# Side-chain swaps in a minibinder against a Flavobacteriaceae ester cyclase

A tryptophan on a β-strand marked the site on the target, an ester cyclase from Flavobacteriaceae. It shared the surface with a phenylalanine, a methionine, several aliphatic side chains and a few charged ones.

Target sequence: METTVENNKQILKRLIDEAFNKRNLEILEEVLHPEFINHQEVFPLEAKKGPDVFRELYSKFFEIFPDVQAEYHHIIAEVDYVMARDTITGTNNGELMGNPPTGKEVAFEVFHLYRIKDGKLIERWGLTDDLGLMKQLGVINE

Starting minibinder, 75 residues: SNYRPYLNWALEILENLDISDDNITLLLSMIHLAAKDYKFTKEERDRVRRALEKHSKVDPKLQKEIIEAMEKLAQ

Folding the sequences together gives this model.
Amino acid sequence: METTVENNKQILKRLIDEAFNKRNLEILEEVLHPEFINHQEVFPLEAKKGPDVFRELYSKFFEIFPDVQAEYHHIIAEVDYVMARDTITGTNNGELMGNPPTGKEVAFEVFHLYRIKDGKLIERWGLTDDLGLMKQLGVINE
Amino acid sequence: SNYRPYLNWALEILENLDISDDNITLLLSMIHLAAKDYKFTKEERDRVRRALEKHSKVDPKLQKEIIEAMEKLAQ
């Protein structure tokens, strides 16, 4: 029988496997709370809360990196939080931060922590290896 | 971005739960990434050092890198 910990892990696994990796954005209402807030604003978005935040964010990701995929290595869930470390891979085929497409393949890590309420993801914090990504894109030289 | 919620969450787990070495390494990797980009308070650095000492046999190279990263930004 699955525990609350395992259920919380499965919610995050569904977000990654179904919404992000398979582009099944219709599941976002099932996994994200109506009051969902992402504290890591990667791109300028019009949506500020709820599933539309990720609908817009993921759509922009897919335009910039049409082949993007996430591989989570471990998922940890305790109490009402769940965290994953993902390796994100893709090819830069869209404009990013004002720069034209570079055609470069990238692989970078993201740590993302979610709070869960009412069986849905309600808050997100993220930490991205931004320097590593920028170096791979050729935006900075080091 | 605000590193404190995930730092505090990771430290609570490292301090209070008996978890696998793989999960310890994962939490340390998250702390390391934050330590490279953000200046921790003295209290936060002391908590990290105590957590590293508690788990001293797990990934000593990564532990050294965390300490070096924290000290570099603490100045």

The binder, which served as the first baseline, met this surface mainly through its first two helices. All structures and outcomes described here came from computation, and none was measured at the bench.

## Trp9 to Met

The binder's Trp9, in helix 1, lay against the target's Ile76, Tyr81, Met83 and Leu113. Swapping it for methionine was predicted to diminish binding. The mutant could not be placed reliably, so the loss of the ring's broad contact was only a possible explanation.

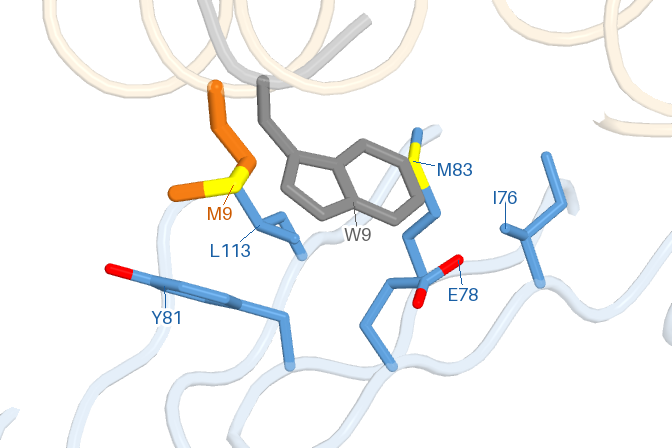
Trp9 to Met, with the old side chain gray, the new one orange, and target Ile76, Glu78, Tyr81, Met83 and Leu113 blue. These views use one predicted model apiece and draw its polar contacts as dashes; the text goes by what most predictions agree on, which may be fewer bonds.

## Leu33 to Asn

In helix 2, asparagine replaced Leu33, which touched the target's Phe111, Leu127 and Asp129. Predicted binding diminished. No dependable pose emerged, but a polar amide probably made a poor partner for the target's phenylalanine and leucine.

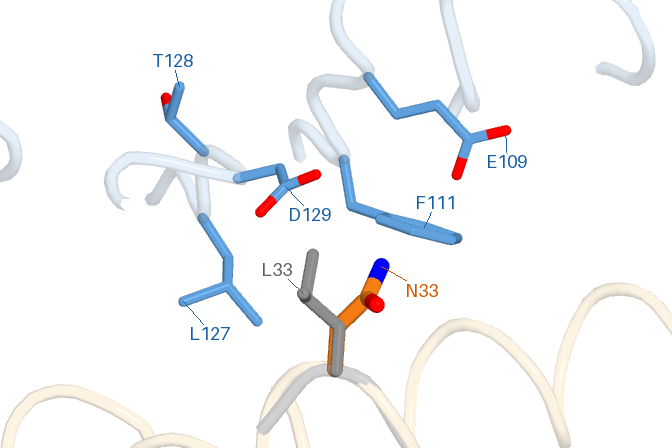
Leu33 to Asn, laid onto the earlier pose, near target Phe111, Leu127 and Asp129.

## Leu33 to His

The same leucine, beside the target's Phe111 and Leu127, next became histidine. This too was predicted to diminish binding, and Leu33 stayed. The pose was again uncertain, though both swaps suggested a preference for a nonpolar side chain.

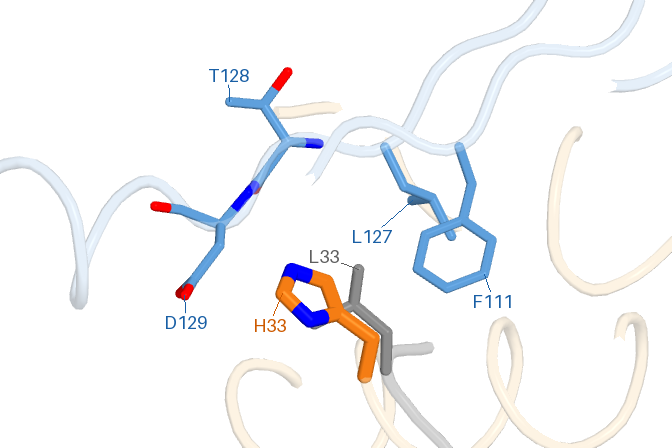
Leu33 to His beside target Phe111, Leu127, Thr128 and Asp129.

## Asp37 to Gln

Asp37, further along helix 2, had no lasting contact with the target. Glutamine there was predicted to boost binding greatly, and this mutant became the baseline. Gln37 hydrogen-bonded to the backbone of the target's Thr128 and Asp130. Its extra reach and donor group likely allowed this, and removing a negative charge near the target's Asp129 and Asp130 may also have helped.

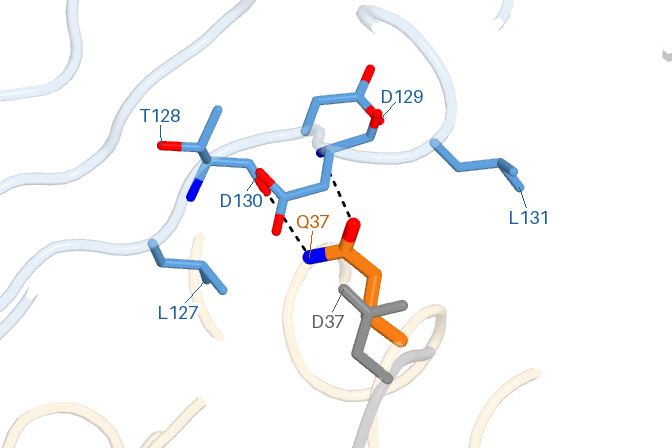
Asp37 to Gln alongside target Leu127 through Leu131.

## Leu26 to Asn

Leu26 of helix 2 rested on the target's His74, Ile76, Met83 and Arg85. With asparagine in its place, modelled binding diminished. Asn26 kept His74 and hydrogen-bonded to Arg85 but left Ile76 and Met83. Elsewhere, binder Asp22 reached target His74, and binder Tyr38 came off target Leu127. The hydrogen bond apparently did not repay the lost hydrophobic contact.

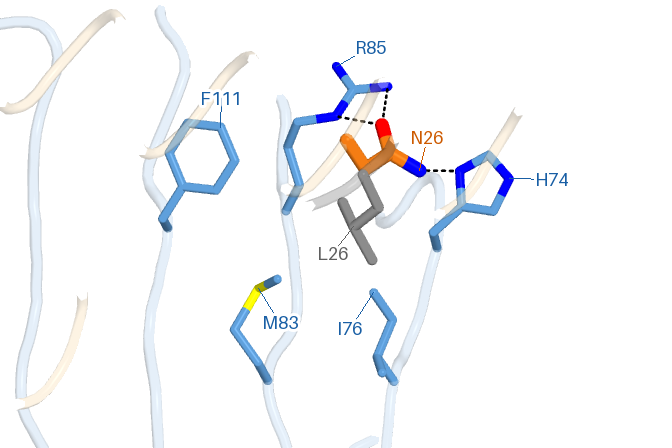
Leu26 to Asn among target His74, Ile76, Met83 and Arg85.

## Gln37 to Ile

Isoleucine replaced Gln37, the partner of the target's backbone at Thr128 and Asp130. The swap was predicted to diminish binding, so glutamine remained. Ile37 only grazed the target's Leu127, Thr128 and Asp129. Since both residues are neutral, glutamine's advantage seemed to go beyond removing a charge.

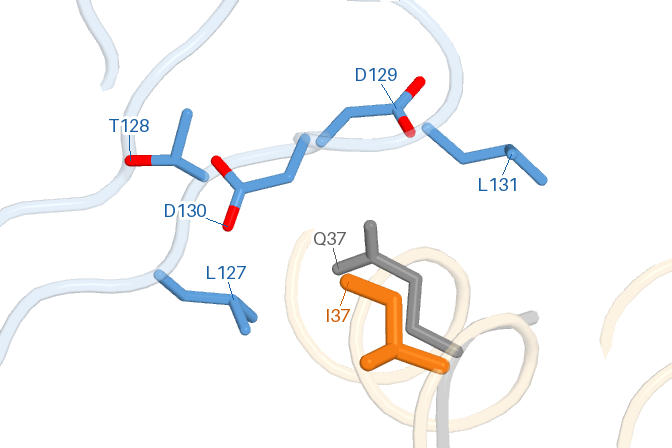
Gln37 to Ile alongside target Leu127 through Leu131.

## Ser29 to Phe

Ser29 in helix 2 touched the target's Phe111. Making it phenylalanine diminished predicted binding. The ring retained Phe111 and also reached the target's Arg85, so the contacts did not explain the decline.

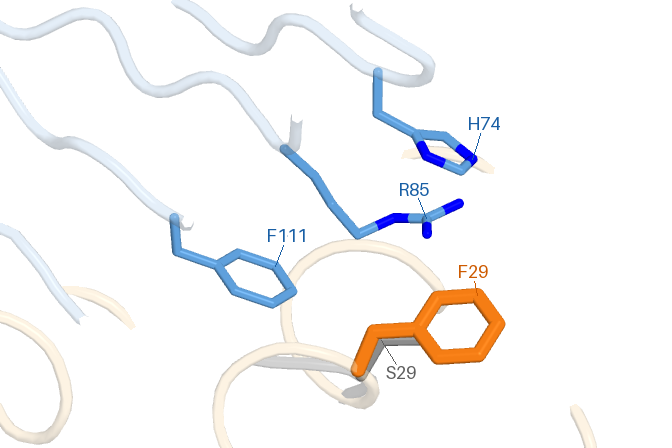
Ser29 to Phe near target His74, Arg85 and Phe111.

## Met30 to Ile

The neighbouring Met30 lay on the target's Phe111 and Leu127. Isoleucine was predicted to diminish binding sharply. There was no trustworthy pose to inspect, but a shorter, β-branched side chain may have fitted badly where flexible methionine had reached.

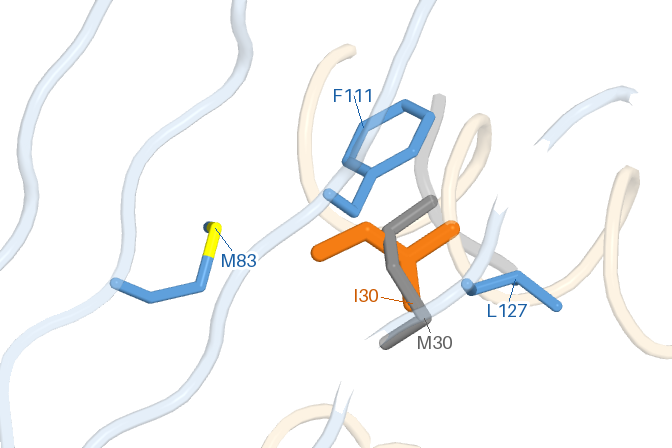
Met30 to Ile with target Met83, Phe111 and Leu127.

## Ser29 to Ile

Ser29, still against the target's Phe111, was swapped for isoleucine. Computed binding diminished greatly, and serine was kept. The binder's placement became uncertain. Branching close to the helix backbone was a plausible cause, though no contacts could confirm it.

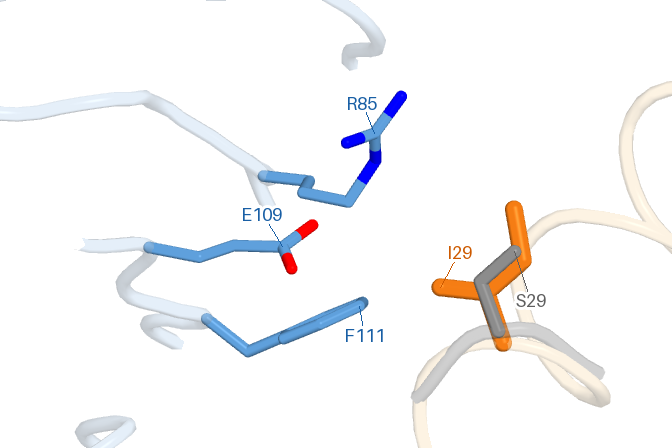
Ser29 to Ile near target Arg85, Glu109 and Phe111.

## Trp9 to Ile and Ile13 to Leu

Two helix 1 residues changed together: Trp9, which covered the target's Ile76, Tyr81, Met83 and Leu113, and Ile13, which touched its Glu78. The pair was predicted to boost binding by a large margin, and both entered the baseline.

Ile9 now met the target's Tyr81, Leu113 and Trp125, while Leu13 met Tyr81. The binder's Ile19 and Asn23 gained a contact and a hydrogen bond, respectively, with target Glu78, and its Leu27 reached target Met83. Binder Pro5 and Tyr6 left target Trp125, and Tyr6 also left Leu113. The helices seemed to have resettled once the bulky ring was gone, but neither swap could be credited alone, and methionine at position 9 had shown that removing the ring was not enough.

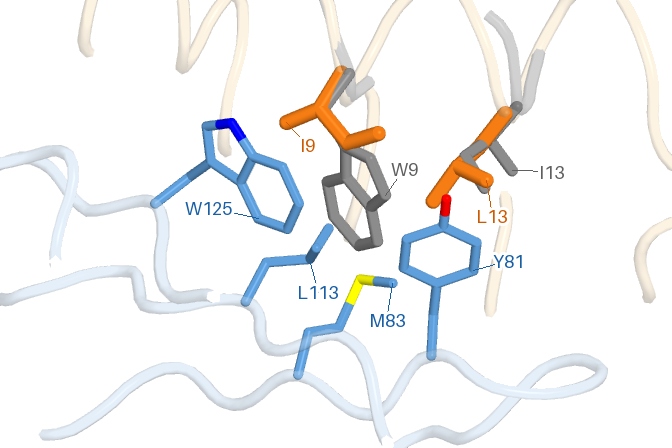
Trp9 to Ile and Ile13 to Leu, with the old binder laid onto the new pose, by target Tyr81, Met83, Leu113 and Trp125.

## Asn23 to Leu

Asn23 in helix 2 touched the target's Ile76 and Glu78, hydrogen-bonding to the latter. Leucine boosted predicted binding and was carried forward. It gave up that bond, kept both neighbours and added the target's Met83. The binder's loop residue Ser20 took over hydrogen bonding to Glu78 as Ile19 withdrew, and its Leu13 reached target Leu113. Although binder Met30 and Tyr38 each lost some contact, the likely gain was better hydrophobic cover with the glutamate still partnered.

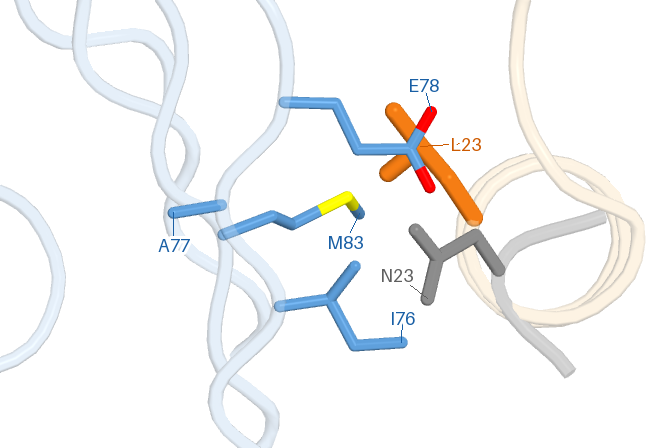
Asn23 to Leu beside target Ile76, Ala77, Glu78 and Met83.

## Tyr6 to Met

Tyr6 in helix 1 lay along the target's Trp125, Gly126 and Leu127. A swap to methionine was predicted to boost binding, giving a new baseline. Met6 kept Trp125 and Gly126 and traded Leu127 for the target's Phe111 and Leu113, while binder Ala34 picked up Leu127. The flexible chain probably reached nonpolar surface that a rigid ring could not.

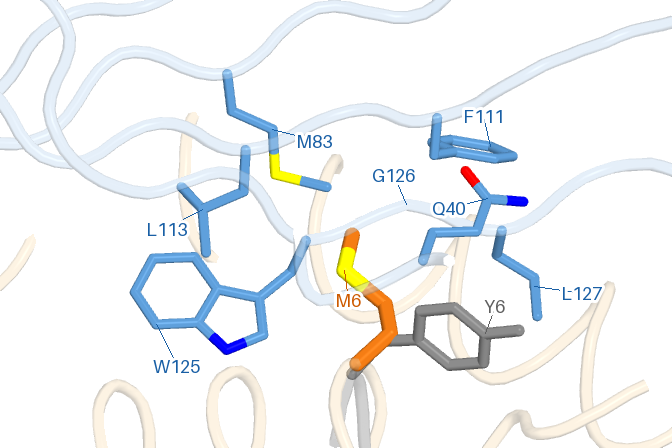
Tyr6 to Met among target Phe111, Leu113, Trp125, Gly126 and Leu127.

## Leu23 to Arg

Arginine replaced Leu23, which sat on the target's Ile76, Glu78 and Met83. Modelled binding diminished steeply. Arg23 made a salt bridge to Glu78 and a hydrogen bond to the target's Ala77 backbone, but it lost Met83, and binder Ser20 lost its bonds to Glu78. The new charge pair apparently displaced a better arrangement.

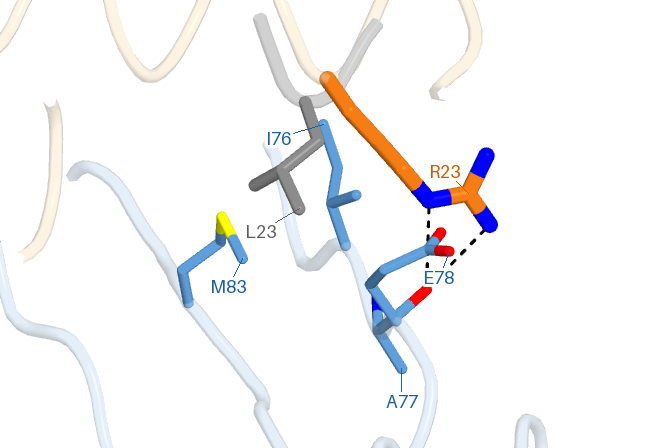
Leu23 to Arg beside target Ile76, Ala77, Glu78 and Met83.

## Leu23 to Ser

The same leucine, with the same target neighbours, then became serine. This was predicted to diminish binding, and Leu23 stayed. Ser23 hydrogen-bonded to the target's Glu78 but reached neither Ile76 nor Met83. Like asparagine and arginine, it suggested that a polar link from here was worth less than nonpolar contact extending to Met83.

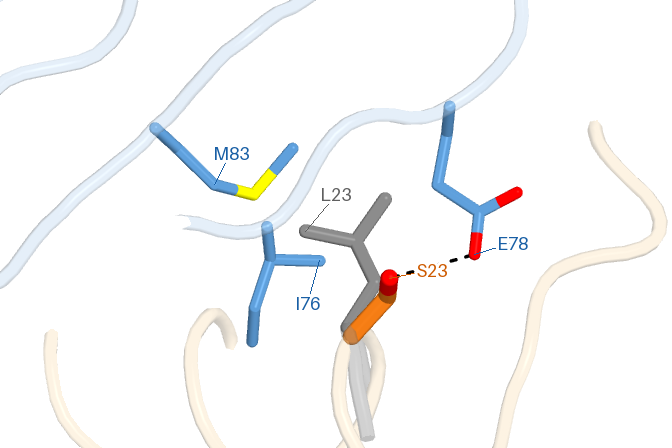
Leu23 to Ser near target Ile76, Glu78 and Met83.

## Ser29 to Glu

Glutamate took the place of Ser29 next to the target's Phe111. Predicted binding was essentially unchanged, so the baseline kept serine. Glu29 held Phe111 and formed a salt bridge with the target's Arg85, perhaps gaining about as much as it cost to strip water from the charges.

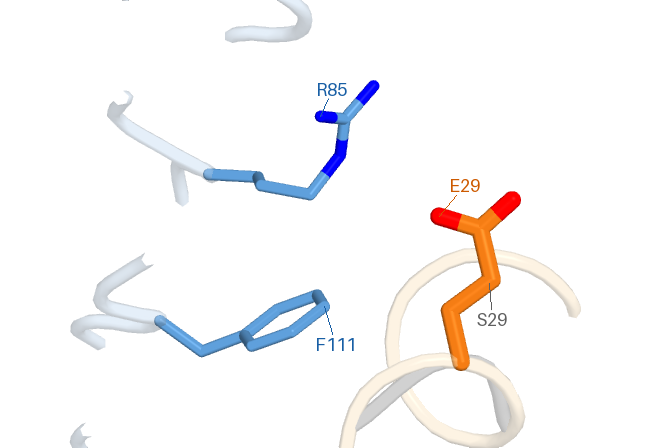
Ser29 to Glu with target Arg85 and Phe111.

## Met6 to Trp

The binder's Met6 contacted the target's Phe111, Leu113, Trp125 and Gly126. Tryptophan there diminished computed binding and was not kept. Like the earlier tyrosine, it lay along Trp125, Gly126 and Leu127 and missed Phe111 and Leu113, while binder Ala34 lost Leu127. This supported the idea that a slender chain suited the spot better than a ring.

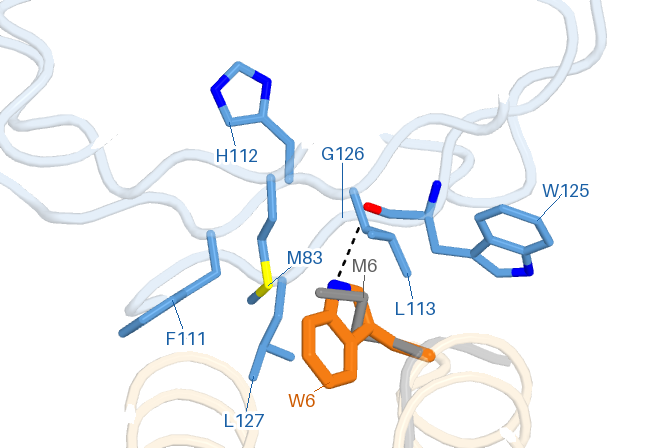
Met6 to Trp among target Phe111, Leu113, Trp125, Gly126 and Leu127.

## Tyr3 to Trp

Tyr3, early in helix 1, only brushed the target's Leu127. Tryptophan left predicted binding about level, and the baseline stood. The larger ring stayed just as peripheral. Binder Asn2 gained hydrogen bonds to the backbone of the target's His39 and Glu41, with no evident benefit.

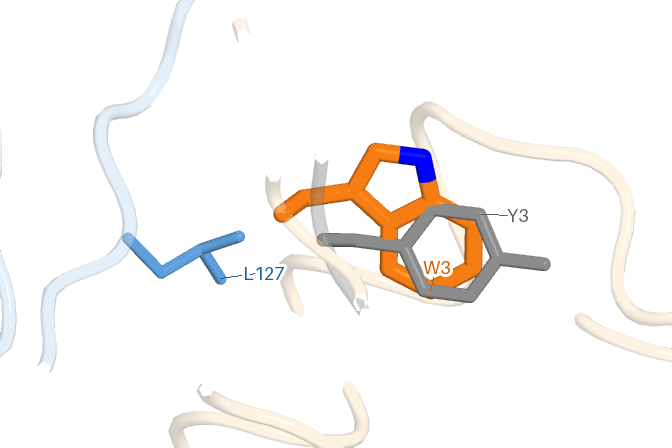
Tyr3 to Trp near target Leu127.

## Tyr3 to Phe and Ser29 to Tyr

This mutant changed both Tyr3, which skimmed the target's Leu127, and Ser29, which touched its Phe111. Together the swaps were predicted to make little difference to binding, and neither was kept. Each new ring simply repeated the old residue's contact. Tyrosine was thus tolerated at position 29, at least in this pairing, so size alone seemed unlikely to explain the earlier phenylalanine result.

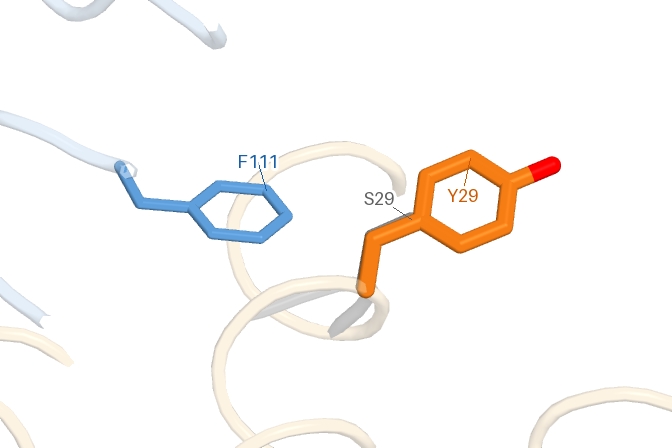
Ser29 to Tyr beside target Phe111.

## The best design and what the target favored

The best design carried Tyr6 to Met, Trp9 to Ile, Ile13 to Leu, Asn23 to Leu and Asp37 to Gln. Together these were predicted to boost binding far above the start, with a confidently modelled interface.

Final sequence: SNYRPMLNIALELLENLDISDDLITLLLSMIHLAAKQYKFTKEERDRVRRALEKHSKVDPKLQKEIIEAMEKLAQ

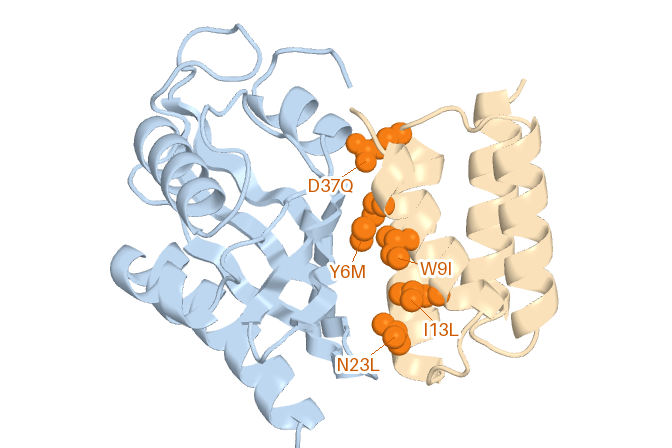
The whole final complex, with the target pale blue, the binder pale orange, and side chains that differ from the start as orange spheres.

The predictions favored a largely aliphatic binder face laid across the target's strands. On helix 1, that meant flexible Met6 reaching target Phe111, Leu113 and Trp125, with Ile9 and Leu13 together covering target Tyr81, Leu113 and Trp125. On helix 2, it meant leucines at 23, 26 and 33 and methionine at 30, spread over target Ile76, Met83, Phe111 and Leu127. Polar groups were favored at the ends of this face, where binder Ser20 met target Glu78 and binder Gln37 bonded to the target backbone at Thr128, Asp130 and Leu131.

The predictions disfavored polar residues at binder positions 23, 26 and 33, even where they made new hydrogen bonds or a salt bridge. They also ran against large rings at 6, methionine as a lone swap at 9, phenylalanine at 29, and isoleucine at 29, 30 or 37. Position 3 appeared indifferent among the aromatic residues tried, and at 29 nothing tested improved on a small serine.